# Mutating a minibinder against ribosomal protein eL20

The target is large ribosomal subunit protein eL20 from an unclassified Candidatus Bathyarchaeota.

Target sequence: MESSGSPSPRGGELSEVKLYRIKGEIRKPQLLEPMRFEKEIPATRLRDALEKIYCDLGSRHRAKRFQIKILEVEEIERGENL

Starting binder: NNEEEEAEENAGENEEIVQEAVEDLQDVAPSMPEPEARRMAYQIIRTVRREGVREAYRRFASRIRQKNRGALRFILRKYAKKLQ

Predicted starting complex, target first:
């Protein structure tokens, strides 16, 4: 099977989706020790990756933004090699 | 219209990297006014180039909320790589 018949994007858009590896901690009063997390987030910009992390942790762990500390961010070059 | 320090300080710097730094700083510290973010971006780029990421982090981390300092470190490493 061949990739799409359109080898180049239209409109000259150049944004790439990157993988961000984000490590951090959640500290809540009901936790005896901070809860560590590590997630890989696809995003085109750092802001987008951070927002996704905040939303995910807010939904899954009921963590508020001030309870979330970002300890490390790394960009992983996995993107589409097409 | 400022032919003073800002224009001359930018003459030897990579304008593209500085503009990226302004945007990153506002992403990490949304309450920072743009003029402050721009001034800080120039200072950060200069410090990273001359003294490295560790020193830049030590100088500027206190201006960033503690919860976002890991993101600051990532930004600083990105600039150091682009400046090499």
């Amino acid at each position: 099977m061949e990739s799409s018949g359109s080898p180049s994007p239209r409109g000259g858009e150049l944004s790439e989706v990157k993988l961000y590896r984000i490590k951090g901690e959640i500290r809540k009063p009901q936790l005896l020790e901070p809860m560590r997390f590590e997630k890989e987030i696809p995003a085109t910009r750092l802001r987008d990756a951070l927002e996704k992390i905040y939303c995910d942790l807010g939904s899954r762990h009921r963590a508020k933004r001030f309870q979330i500390k970002i300890l490390e961010v790394e960009e992983i070059e996995r993107g589409e090699n097409l | 219209n400022n032919e003073e320090e800002e224009a001359e300080e930018n003459a030897g710097e990579n304008e593209e990297i500085v503009q990226e730094a302004v945007e990153d700083l506002q992403d990490v510290a949304p309450s920072m006014p743009e003029p402050e973010a721009r001034r800080m971006a120039y200072q950060i780029i200069r410090t990273v180039r001359r003294e490295g990421v560790r020193e830049a982090y030590r100088r500027f981390a206190s201006r960033i909320r503690q919860k976002n300092r890991g993101a600051l470190r990532f930004i600083l490493r990105k600039y150091a790589k682009k400046l090499q």

All structures and effects on binding here are a model's predictions, not measurements.

## Binder helix 1 and the target's arginines

Round 1 is D27Q. The binder's Asp27 forms salt bridges with target Arg45 and Arg47 and rests against Arg47. Binding is expected to stay level with the starting design. The variant has no reliable pose, so what a neutral amide does here is unclear. Asp27 stays.

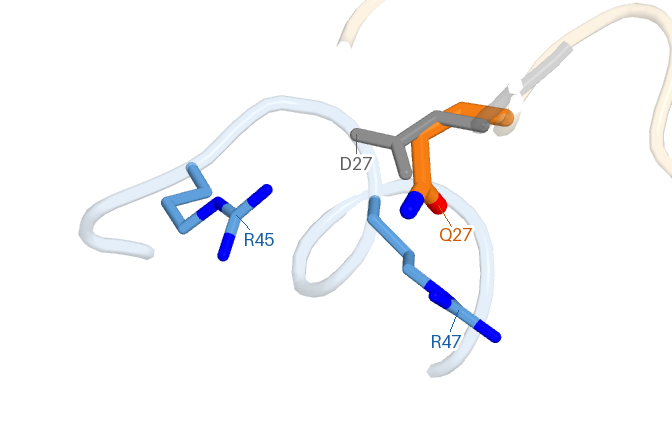
D27Q, overlaid on the earlier pose beside target Arg45 and Arg47, with the old side chain gray, the new one orange and target residues blue. Here and below, any dashes link polar atoms that lie close in one sampled model; the text counts only contacts that most of the models share.

## Binder helix 4 along the target's strand

Round 2 tries Q66E, where the binder's Gln66 only grazes target Lys69. The predicted outcome is a gain in binding. Glu66 lies against Lys69 and forms a salt bridge, so the added charge probably helps. Elsewhere, binder Glu23 pairs with target Arg45, binder Lys67 meets target Phe66, and binder Arg73 hydrogen-bonds to the backbone of target Leu71. Q66E carries forward.

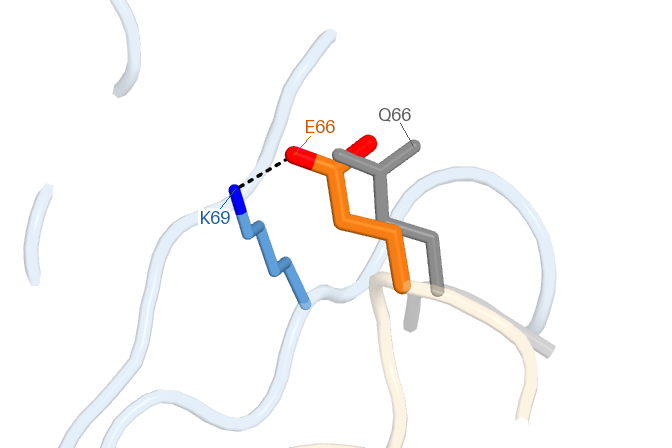
Q66E beside target Lys69.

Round 3 is G70W. The binder's Gly70 makes a backbone-to-backbone hydrogen bond with target Ile70. With tryptophan, modelled binding comes out far weaker than for the best design so far. No dependable pose emerges; likely there is no room for an indole where the backbones approach so closely. Gly70 stays.

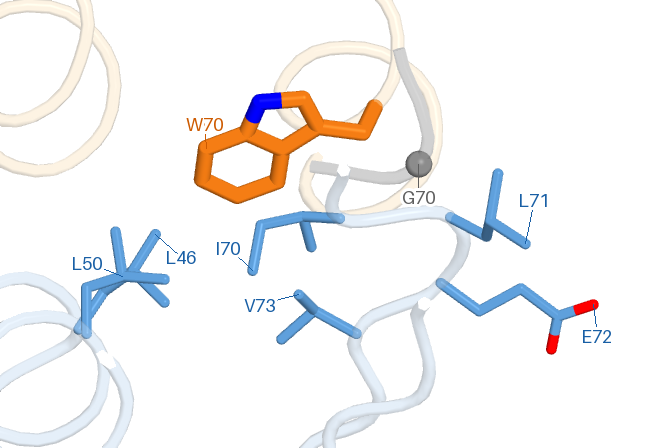
G70W among target Leu46, Leu50 and Ile70 through Val73.

Round 4 tests K67F. The binder's Lys67 leans on target Phe66 and Lys69, and its backbone hydrogen-bonds to that of target Ile70. Binding is expected to decrease. The model cannot place this variant with confidence, but a rigid ring may fit poorly where a flexible chain could adapt. The mutation is dropped.

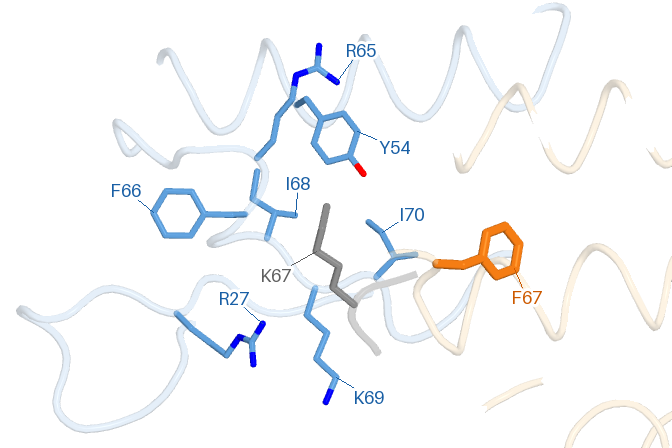
K67F, overlaid on the earlier pose near target Phe66, Lys69 and Ile70.

Round 5 replaces the same lysine, with the same contacts, by K67N. The computed result is a gain in binding. Asn67 keeps the backbone bond to target Ile70, nestles against target Ile68 and Lys69, and hydrogen-bonds to the backbone of target Phe66. A short amide seems well suited to exposed backbone groups. K67N is kept.

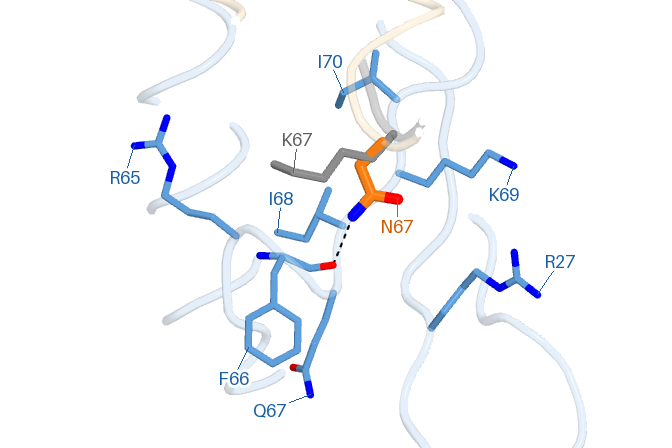
K67N beside target Arg65 through Ile70.

## Binder helix 2, away from the contact surface

Round 6 is E51H, at a binder glutamate with no lasting target contact. Predicted binding comes out stronger than for the best design so far. His51 makes no lasting contact either, so the interface does not explain the gain. E51H carries forward.

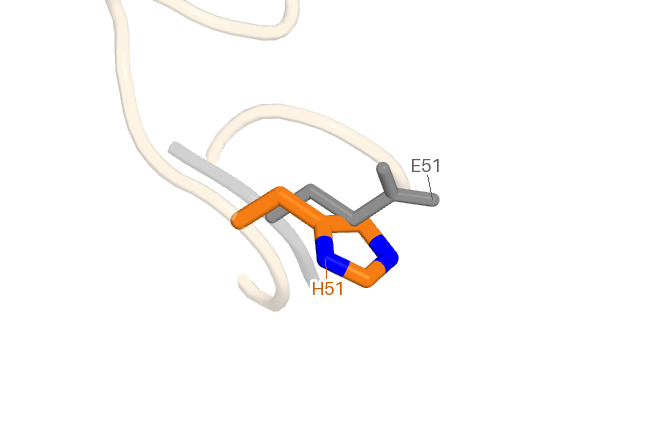
E51H, with no target residue close enough to draw.

## The hydrophobic patch and neighbouring backbone

Round 7 tries A71P. The binder's Ala71 just brushes target Leu46, Ile70 and Val73. Binding is expected to stay level. Pro71 packs against target Leu50, Ile70 and Val73, while binder Ile75 loses touch with target Leu46. Proline's tendency to strain a helix may offset the extra packing. Ala71 remains.

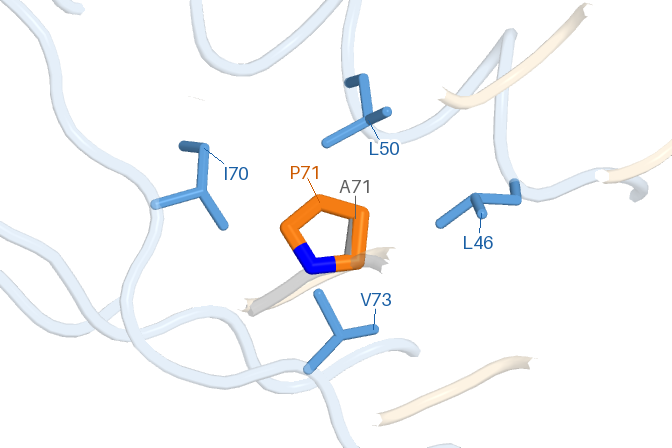
A71P facing target Leu46, Leu50, Ile70 and Val73.

Round 8 is N67F. The binder's Asn67 now hydrogen-bonds to the backbone of target Phe66 and Ile68, touches Ile68 and Lys69, and keeps its backbone bond to Ile70. The predicted outcome is a large loss of binding. As in round 4, phenylalanine gives no trustworthy pose, and its ring cannot supply the amide's hydrogen bonds. Asn67 stays.

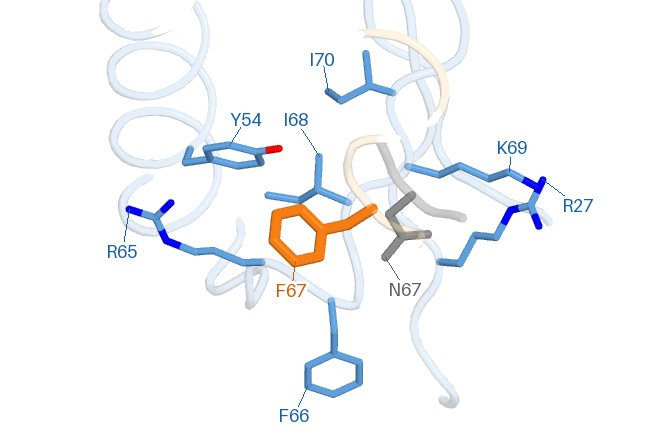
N67F near target Phe66, Ile68, Lys69 and Ile70.

Round 9 tests F74L. The binder's Phe74 spreads across target Tyr20, Leu46, Val73, Glu74 and Glu75. With leucine, modelled binding comes out much weaker. Leu74 misses Glu75 but retains the others. Binder Val28 picks up target Leu46, and binder Asn67 trades its bonds to target Phe66 and Ile68, and its Ile68 packing, for bonds to target Tyr54. The smaller side chain may let the binder shift. Phe74 is retained.

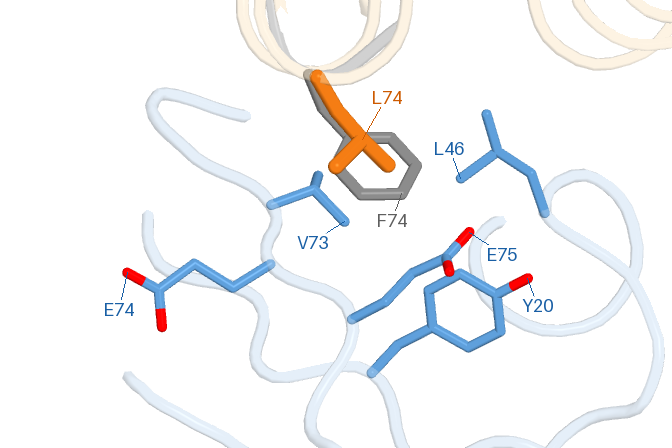
F74L against target Tyr20, Leu46 and Val73 through Glu75.

Round 10 is N67S, replacing the binder asparagine that grips target Phe66 through Ile70. Binding is expected to fall sharply. Ser67 keeps only the backbone bond to Ile70. Polarity alone seems insufficient, probably because serine is too short to reach the amide's partners. The mutation is dropped.

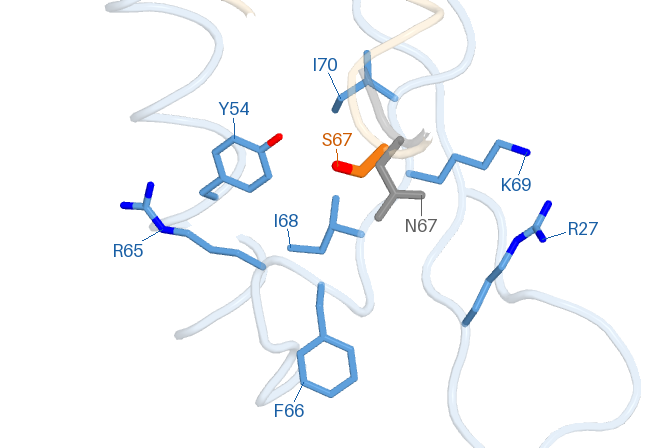
N67S near target Phe66, Ile68, Lys69 and Ile70.

## Binder helix 1, away from the contact surface

Round 11 tries E15Q, where the binder's Glu15 has no persistent target contact. The predicted outcome is no real change in binding. Gln15 also stays clear of the target, so this charge appears to matter little. Glu15 remains.

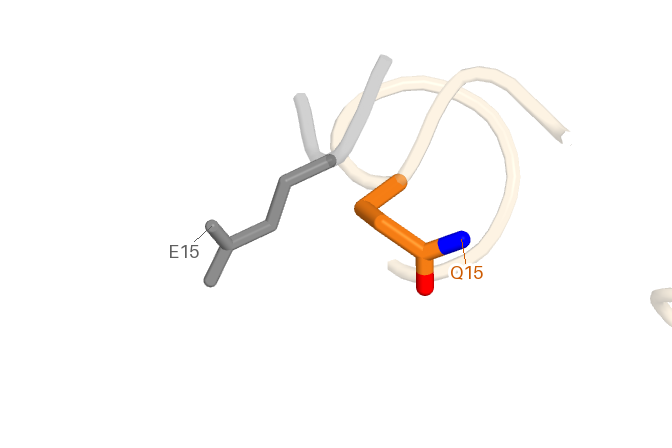
E15Q, with no target residue in drawing range.

## The target-facing side of binder helix 4

Round 12 is A71V, again at the binder alanine that skims target Leu46, Ile70 and Val73. Computed binding comes out stronger than for the best design so far. Val71 settles against target Leu50 and Ile70, though binder Ile75 again leaves target Leu46. Valine plausibly adds hydrophobic packing without proline's backbone constraints. A71V is kept.

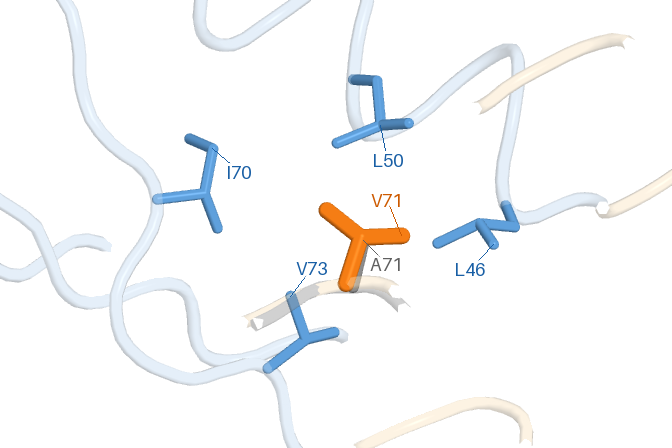
A71V facing target Leu46, Leu50, Ile70 and Val73.

Round 13 tests F74I, replacing the binder ring that covers target Tyr20, Leu46 and Val73 through Glu75. Binding is expected to decrease greatly. There is no reliable pose to inspect, but together with leucine this suggests that an aliphatic side chain cannot stand in for a broad, flat ring. Phe74 stays.

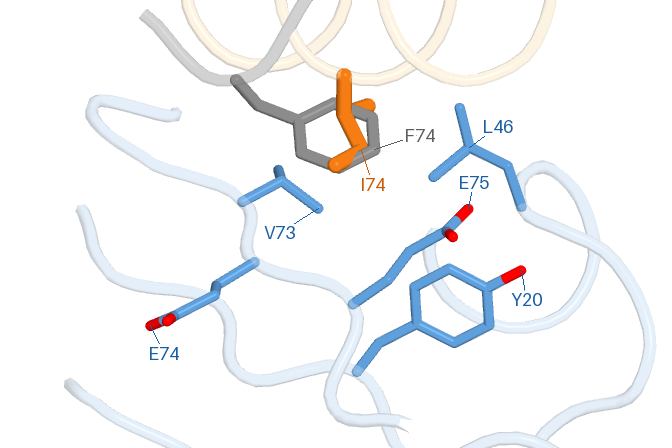
F74I near target Tyr20, Leu46 and Val73 through Glu75.

Round 14 is E66T. The binder's Glu66 rests on target Lys69 and forms a salt bridge with it. The predicted outcome is a large loss of binding. Thr66 holds no steady target contact, and binder Asn67 stops packing against target Ile68. Threonine lacks both reach and charge, and the glutamine comparison suggests that charge matters in itself. Glu66 stays.

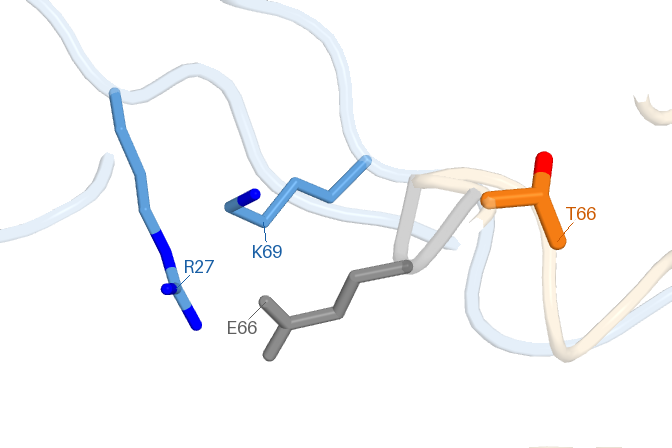
E66T near target Arg27 and Lys69.

Round 15 tries F74H, at the same binder ring spanning target Tyr20, Leu46 and Val73 through Glu75. Modelled binding comes out weaker. His74 touches target Val73 and Glu75, hydrogen-bonding to the former's backbone and to Glu75, while binder Arg77 gains a salt bridge with target Glu72. Contact with target Tyr20, Leu46 and Glu74 is gone, however, and the polar gains apparently do not cover the lost packing. Phe74 is retained.

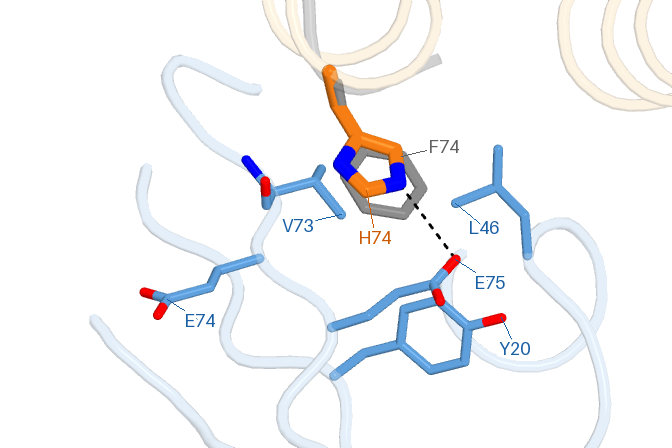
F74H beside target Tyr20, Leu46 and Val73 through Glu75.

Round 16 is V71I. The binder's Val71 sits against target Leu50 and Ile70. Binding is expected to increase over the best design so far. Ile71 has the same partners, so its extra carbon probably just fills the space more snugly. V71I carries forward.

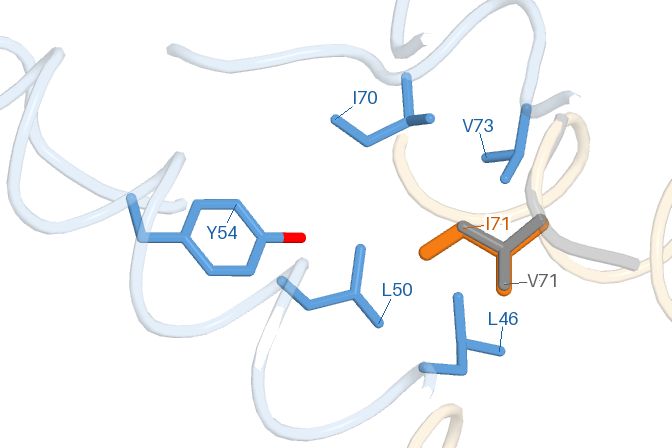
V71I among target Leu46, Leu50, Tyr54, Ile70 and Val73.

## The outer reach of binder helix 4

Round 17 tests K78T, where the binder's Lys78 has no sustained target contact. The predicted outcome is no real change in binding. Thr78 finds no partner either, consistent with a position outside the interface. Lys78 remains.

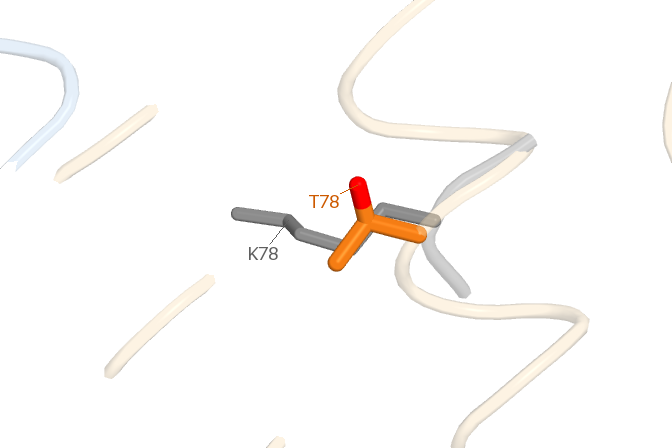
K78T, with no target residue near enough to show.

## The whole interface

The best design overall comes from round 16 and carries E51H, Q66E, K67N and A71I. It is predicted to bind far better than the starting design, with a confidently modelled interface.

Final binder: NNEEEEAEENAGENEEIVQEAVEDLQDVAPSMPEPEARRMAYQIIRTVRRHGVREAYRRFASRIRENNRGILRFILRKYAKKLQ

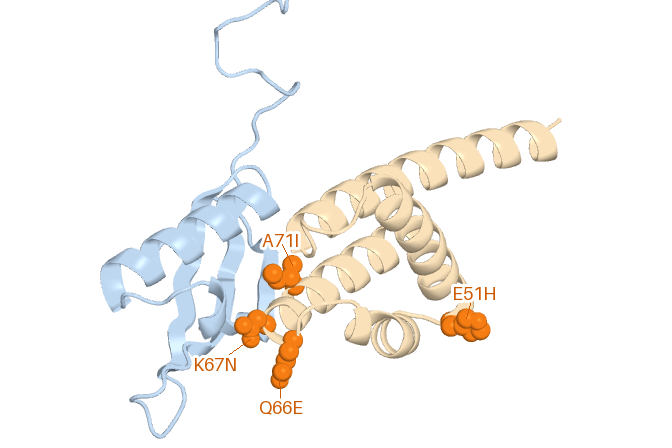
The final complex, with the target pale blue, the binder pale orange and side chains that differ from the start as orange spheres.

The predictions favor a binder that lays helix 4 along the target's Phe66 to Glu75 stretch. On the polar side, they favor binder Glu66 opposite target Lys69, and binder Asn67 bonding to the backbone of target Phe66 and Ile68. The backbones of binder Asn67 and Gly70 both bond to target Ile70, an approach that seems to need little bulk at binder position 70.

On the hydrophobic side, they favor a branched aliphatic residue at binder position 71, ideally isoleucine, against target Leu50 and Ile70. At binder position 74, phenylalanine beats every replacement tried, covering target Tyr20, Leu46 and Val73 through Glu75.

Supporting contacts join binder Asp27 to target Arg47, binder Asn68 to target Tyr54, and binder Arg73 to the backbone of target Leu71, though none is shown to be essential. Binder His51 is favored for reasons the contacts do not reveal.

In the binder, the predictions argue against a short, neutral threonine at 66, phenylalanine or serine at 67, a bulky tryptophan at 70, and smaller aliphatic or polar side chains at 74.